The target is a bacterial 2Fe-2S ferredoxin-type domain-containing protein: MVAMTFVQASGDRKTVQGLEGESVMQVARRHGLPGIVADCGGELSCATCHVMVDEQWLATMPVLSPDEEEMLECTAETPSASSRLACQLRLTPAHDGLVVHVPRSQK

The starting binder is an antibody Fv: VH: EVQLVQSGAEVKKPGESLKISCKGSGYTFTSYRIGWVRQMPGKGLEWMGIIHPRNSDIRYSPSFQGQVTISADKSITTAYLQWSSLKASDTAMYYCARLRQILFDLYWGQGTLVTVSS VL: DIVMTQTPLSSPVTLGQPASISCRSSQSLLIGYYDGYLSWLQQRPGQPPRLLIYDRTKRASGVPDRFSGSGAGTDFTLKISRVEAEDVGVYYCMQHREYPFTFGGGTKVEIK

The predicted pose of the binder on its target:
């Protein structure tokens, strides 16, 4: 079990339980969290699961693949060095306490 | 070596059409946006619009919406800016620029001077 | 649209003296905690613009350390600690937080 927190653009914080191997996108959808659309279901063919990883957690993220980097340039809200696609972030025990920030829009 | 090579200077009359080009080389064309920037004589820089060649997502600045067409051809790594009917007020230097938000980078072409006069 | 207001319009400077250019945005350039959507460009006479400073404070490749950027939120500054002859040109701030991207009006740096 991996606890993680979604911070909405409003500042609202929601802490939920994820499973090891579950993606951040899957956790958000299973818990009905607003602001993550994920039109392609994690196939890396859309940019609608954009999140910004909290500064404390950036160093624990997997290396950004060329395909993910290219897709991040298509997100509705301007990406940054902290930006990832939630479908590409798989939970491990080391991610217990992970915080991500949800952008204002995905379209 | 990264290059953005723009088509040559143009001298046109009002009412004529024009399509200018920006050929990128030395990088993966679909990994960066290409934008067009106008600089009127003696004036500052203005973003006209931007295209992402991977999916043809185009965002025009409001004052240029409907005034120009931005496009790209991935197969020849070339972006385009075109007018259907030029005006004298279109006289300017036009730059293409390669942009990426992730690990921010901004690289400029040499410019294309467009002169529109009767 | 985010309006970028740049001052001064012209900055005549004695060689070796500092120059300081101000840029103010009409709204915050933050998204969440990230505030790197402000860049500075240099345009030398007769040349295309080039990237000078990105992420508010980081020098682009080949940019000498006499150039520095600072500020956050809505107020940003470019400083040249000791102006050299090759620094003559027009400097622009640019926001890339949201479309349409917008420039400041430019500051002409010249030697007096």

The site centers on an acidic helical stretch, Glu69 to Cys74, and a loop bearing Thr78, Pro79 and Ser80. The heavy chain (HC) covers the helix and reaches the loop, while the light chain (LC) meets the loop and a patch around Met52.

Binder residues are marked HC or LC, and unmarked residues are the target's. Numbering runs sequentially along each chain. All structures and binding outcomes here are computed predictions, not experimental measurements.

## Round 1: HC Ile102 to Val

Shortening HC Ile102 to Val in CDR-H3 is favored by the calculation, and the variant becomes the current lead. Valine gives up packing against Glu69 and Ser80 but keeps Leu72, Pro79 and the backbone hydrogen bond to Glu73. A new backbone-to-backbone bond with Ala81 suggests that the smaller side chain lets the loop settle better.

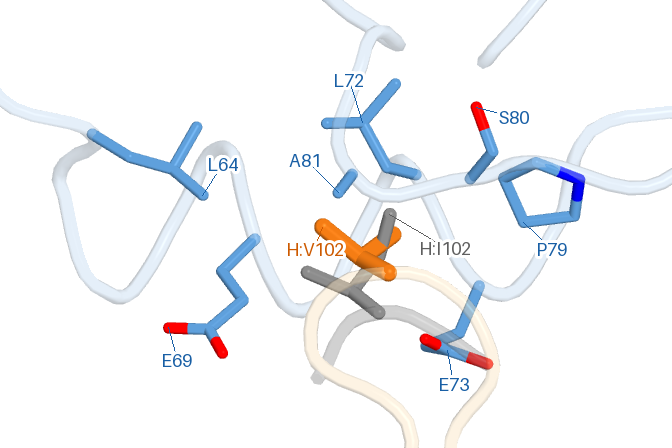
HC Ile102 (gray) to Val (orange), with target residues including Leu72, Glu73, Pro79 and Ala81 in blue. The close-ups each come from a single predicted structure, whose polar contacts are dashed; the text goes by what most predictions agree on, which may be fewer bonds.

## Round 2: HC Gln101 to Ile

The calculation disfavors the neighboring mutation, HC Gln101 to Ile. Glutamine rests against Thr78 and Pro79 while its backbone bonds to Glu73. The variant cannot be placed reliably, so its contacts are unknown, and glutamine stays.

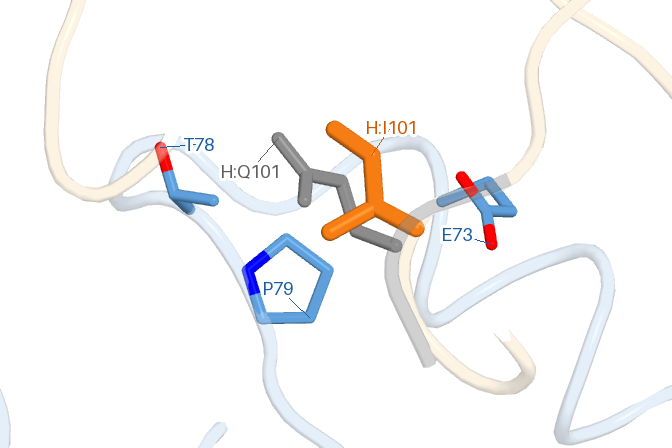
HC Gln101 to Ile, with Glu73, Thr78 and Pro79.

## Round 3: LC Arg97 to Gln

In CDR-L3, LC Arg97 to Gln is disfavored and dropped. The backbone bond to Thr78 survives, a positive charge near Arg104 disappears, and LC Glu98 gains a salt bridge to that arginine. These changes look helpful, so the contacts do not explain the result.

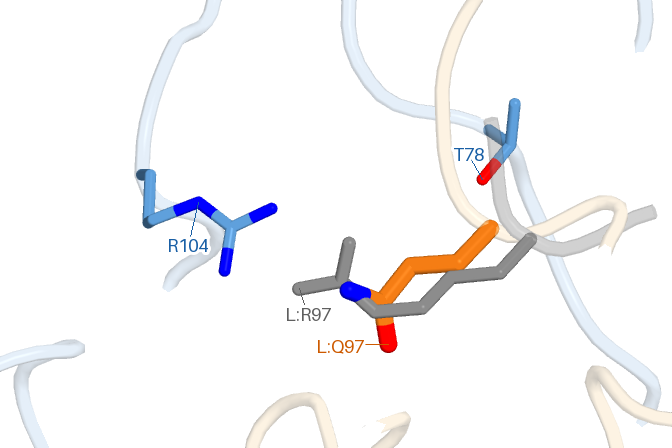
LC Arg97 to Gln, with Thr78 and Arg104.

## Round 4: HC Arg54 to Met

Changing HC Arg54 to Met in CDR-H2 is essentially neutral, and the current lead stands. Methionine still lies against Glu70 but cannot form arginine's salt bridge, which suggests that this charge pair adds little overall.

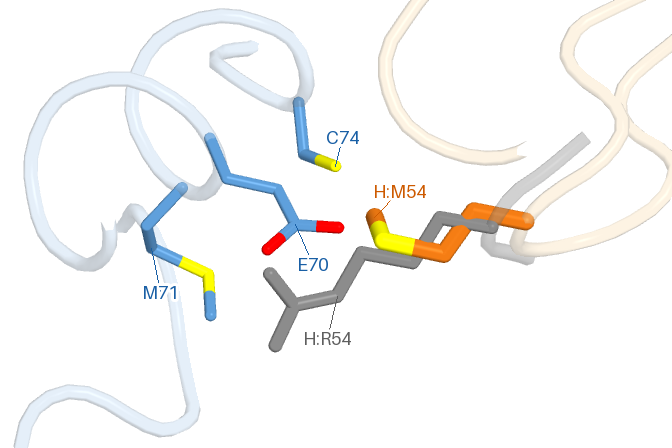
HC Arg54 to Met, with Glu70, Met71 and Cys74.

## Round 5: LC Tyr37 to Thr

LC Tyr37 to Thr in CDR-L1 leaves the calculation indifferent, so tyrosine remains. It hydrogen-bonds to the backbone of Thr78 and Pro79, whereas threonine makes no lasting target contact. New packing elsewhere, including LC Phe101 against Thr78, may offset the loss.

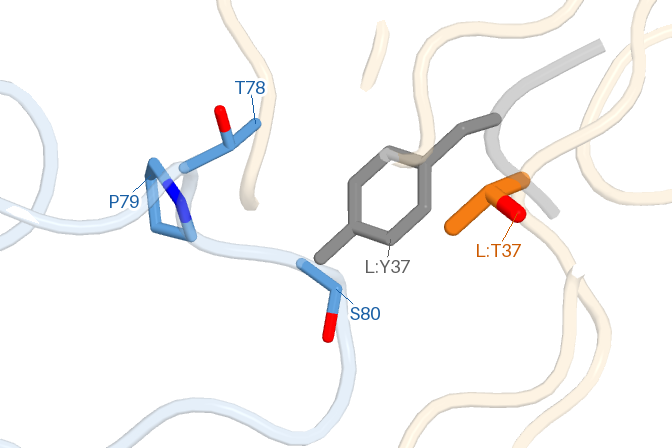
LC Tyr37 to Thr, with Thr78, Pro79 and Ser80.

## Round 6: HC Val102 to Asn

HC Val102 to Asn is strongly disfavored by the calculation and is discarded. Valine offers a nonpolar surface to Leu72 and Pro79. No trustworthy arrangement emerges for the variant, but a polar amide would plausibly pay a price for shedding water beside these hydrophobic residues.

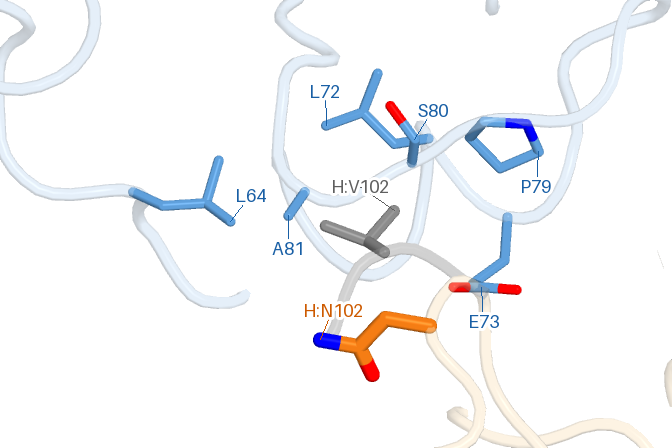
HC Val102 to Asn, overlaid on the earlier design's pose, with Leu72, Glu73, Pro79 and Ala81.

## Round 7: LC Tyr34 to Met

In CDR-L1, LC Tyr34 to Met is disfavored by the calculation, leaving the current lead unchanged. Methionine keeps tyrosine's contact with Ser80 and adds Ser82, while HC Thr30 loses its hydrogen bond to Glu70. A flexible chain may be a poor substitute for a rigid ring here.

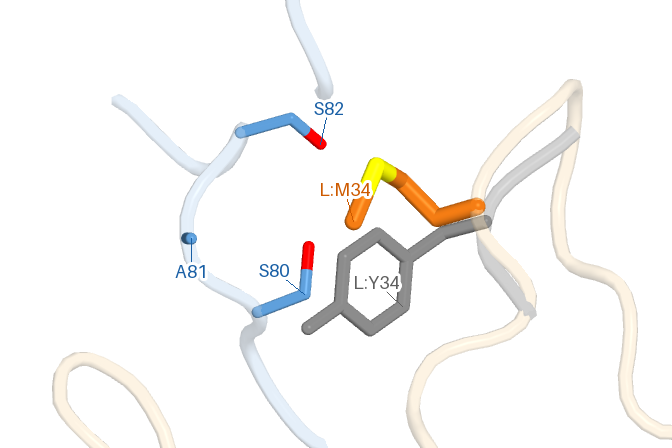
LC Tyr34 to Met, with Ser80, Ala81 and Ser82.

## Round 8: LC Ile31 to Ser

LC Ile31 to Ser, also in CDR-L1, makes no appreciable difference and is not kept. Isoleucine sits against Met52 and Glu77, while serine only grazes Met52. That packing seems dispensable, or is balanced by gains such as LC Tyr99 against Thr78.

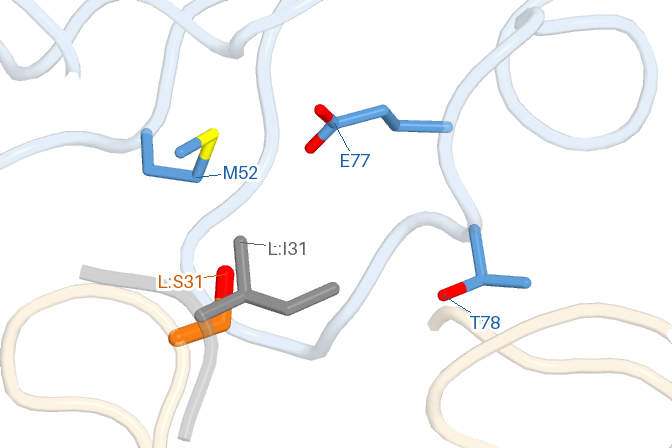
LC Ile31 to Ser, with Met52, Glu77 and Thr78.

## Round 9: HC Arg54 to His

HC Arg54 to His comes out about level with the current lead, which keeps arginine. A hydrogen bond to Glu70 replaces the salt bridge. As with methionine, the inference is that this position does not need a positive charge.

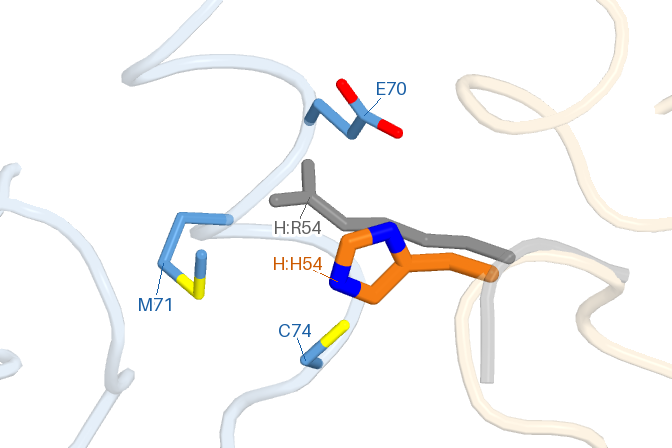
HC Arg54 to His, with Glu70, Met71 and Cys74.

## Round 10: LC Tyr34 to Asp

LC Tyr34 to Asp is disfavored and set aside. Aspartate still touches Ser80 and adds hydrogen bonds to Ser80 and Ser82, but nearby LC residues lose contact with Glu77 and His101. Together with the methionine result, this suggests that the aromatic ring is worth more than extra serine contacts.

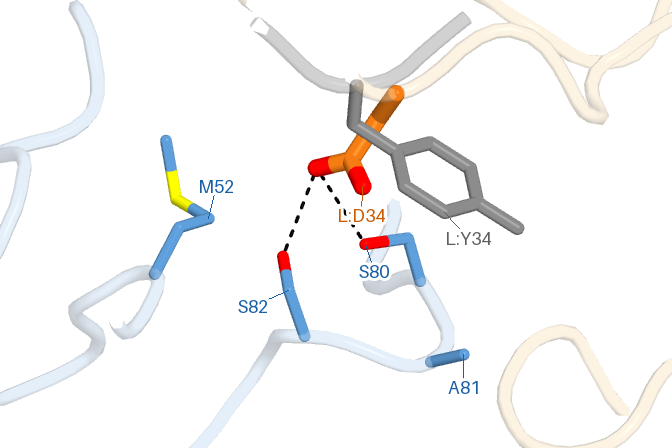
LC Tyr34 to Asp, with Met52, Ser80, Ala81 and Ser82.

## Round 11: HC Leu103 to Thr

Changing HC Leu103 to Thr in CDR-H3 is favored by the calculation, and the mutation joins HC Val102 in the current lead. Leucine only brushes Glu69, whereas threonine hydrogen-bonds to it through both side chain and backbone. A small hydroxyl donor probably suits this carboxylate better than a hydrocarbon does.

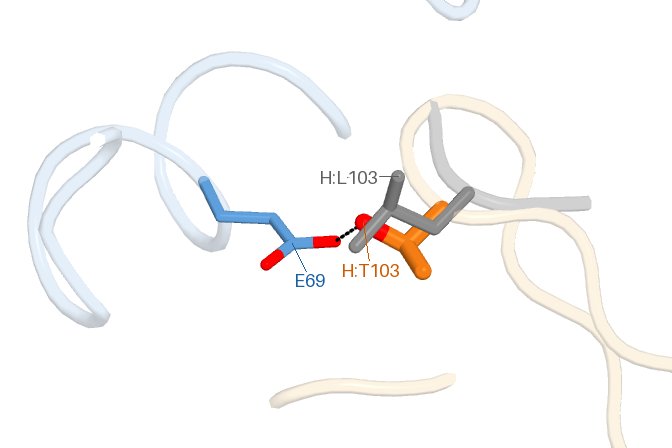
HC Leu103 to Thr, with Glu69.

## Round 12: LC Tyr37 to Asn

LC Tyr37 to Asn has a neutral outcome and is not adopted. Tyrosine's hydrogen bonds and packing along Thr78 to Ser80 dwindle to a faint touch on Ser80. Other contacts may compensate, including a new bond from HC Arg59 to the Ala76 backbone.

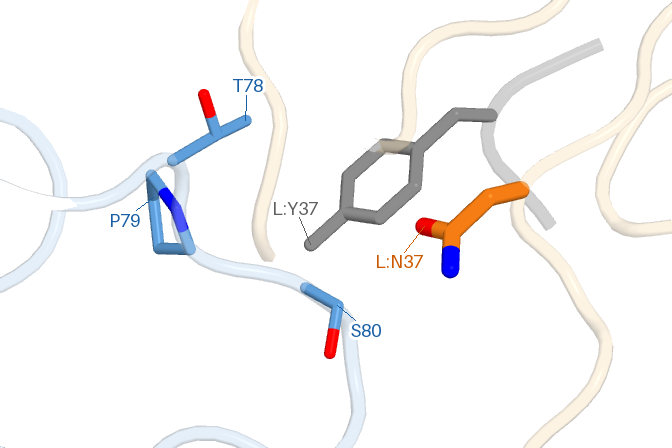
LC Tyr37 to Asn, with Thr78, Pro79 and Ser80.

## Round 13: HC Arg33 to Lys

In CDR-H1, HC Arg33 to Lys is favored by the calculation and enters the current lead. Lysine preserves the salt bridge to Glu73 and the hydrogen bond to its backbone, and adds packing against it. The slimmer cation may fit better, although contacts also shift elsewhere, with gains at Ala76, Ser82 and His101 and losses at Glu70 and Thr78.

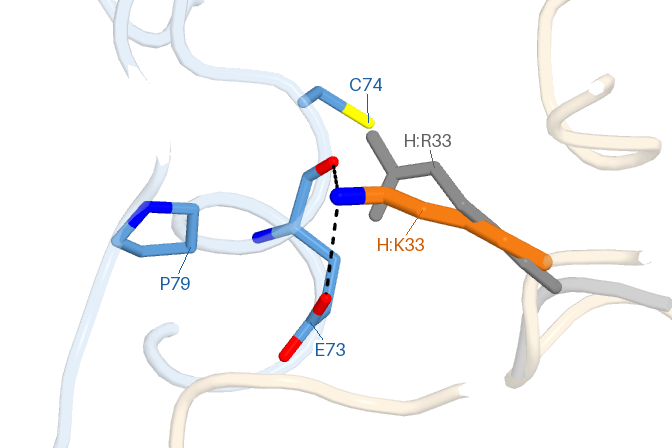
HC Arg33 to Lys, with Glu73, Cys74 and Pro79.

## Round 14: HC Val102 to Asn

Repeated on the updated lead, HC Val102 to Asn is again strongly disfavored. Valine, which stays, now lies against Glu69, Leu72 and Pro79, while the variant has no dependable modelled position. The same result in two backgrounds supports a need for a nonpolar side chain.

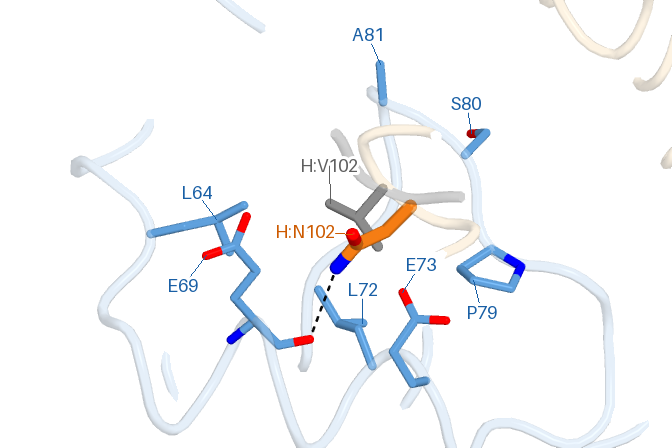
HC Val102 to Asn, with Glu69, Leu72, Glu73 and Pro79.

## Round 15: LC Tyr37 to Asn

With HC Lys33 present, LC Tyr37 to Asn again leaves the assessment about unchanged. Tyrosine, which is retained, now only leans on Ser80, so asparagine's marginal contact there appears to sacrifice little.

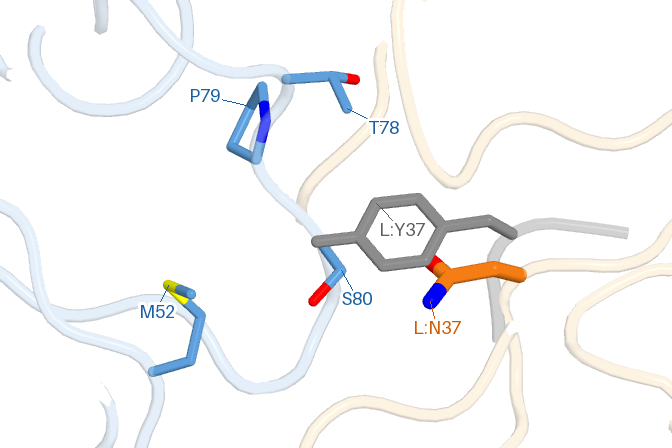
LC Tyr37 to Asn, with Met52, Thr78, Pro79 and Ser80.

## Round 16: HC Lys33 to Asn

HC Lys33 to Asn is disfavored by the calculation, so lysine stays. Asparagine hydrogen-bonds to Glu73 but loses the salt bridge, the packing and the bond to its backbone. Reach and positive charge probably both matter here.

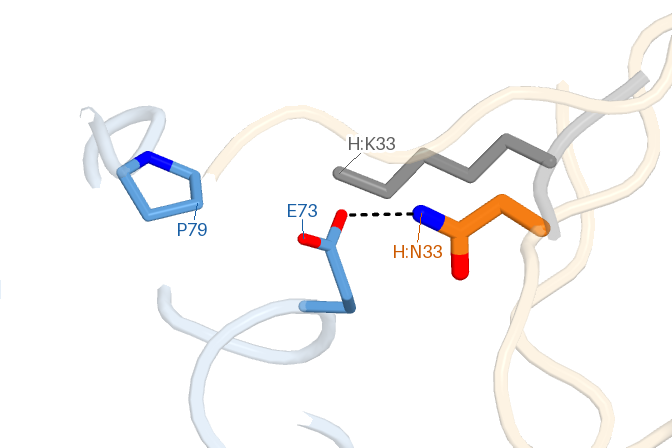
HC Lys33 to Asn, with Glu73 and Pro79.

## Round 17: LC Tyr37 to Gln

LC Tyr37 to Gln is neither favored nor disfavored, and the current lead holds. Glutamine meets Ser80 as tyrosine does, while LC Phe101 loses contact with Thr78. The position appears tolerant of smaller polar residues.

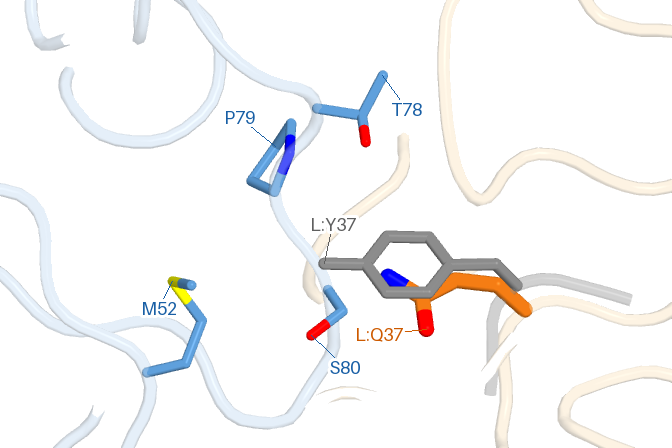
LC Tyr37 to Gln, with Met52, Thr78, Pro79 and Ser80.

## What this target wants

The best design combines HC Ile102 to Val, HC Leu103 to Thr and HC Arg33 to Lys. The calculation strongly favors it over the start and predicts its interface with confidence.

Its sequence is: VH: EVQLVQSGAEVKKPGESLKISCKGSGYTFTSYKIGWVRQMPGKGLEWMGIIHPRNSDIRYSPSFQGQVTISADKSITTAYLQWSSLKASDTAMYYCARLRQVTFDLYWGQGTLVTVSS VL: DIVMTQTPLSSPVTLGQPASISCRSSQSLLIGYYDGYLSWLQQRPGQPPRLLIYDRTKRASGVPDRFSGSGAGTDFTLKISRVEAEDVGVYYCMQHREYPFTFGGGTKVEIK

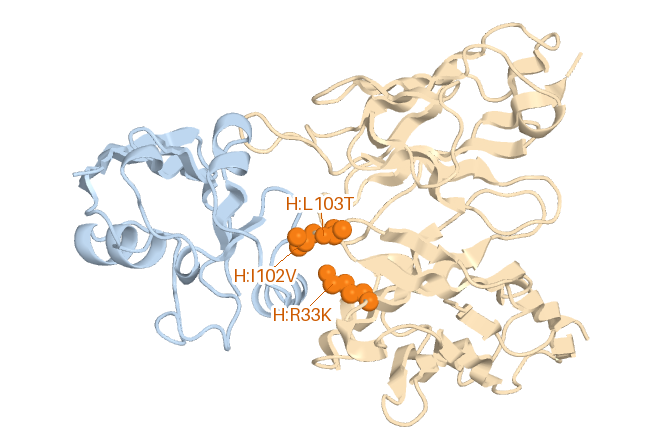
The final complex, with the target pale blue, the binder pale orange and side chains that differ from the start as orange spheres.

The predictions favor a heavy chain that matches both the acidic helix and the nonpolar patch beside it. That means a long cation, preferably lysine, at HC 33 for Glu73, a small hydrogen-bond donor at HC 103 for Glu69, and a compact hydrophobe at HC 102 against Leu72 and Pro79. They also favor keeping HC Gln101, the ring of LC Tyr34 and, for unclear reasons, LC Arg97. HC 54, LC 31 and LC 37 tolerate the replacements tried, without benefit.

For predicted binding, the main thing to avoid is a polar amide at HC 102. A short neutral residue at HC 33, isoleucine at HC 101 and trading the LC 34 ring for extra contacts are also disfavored.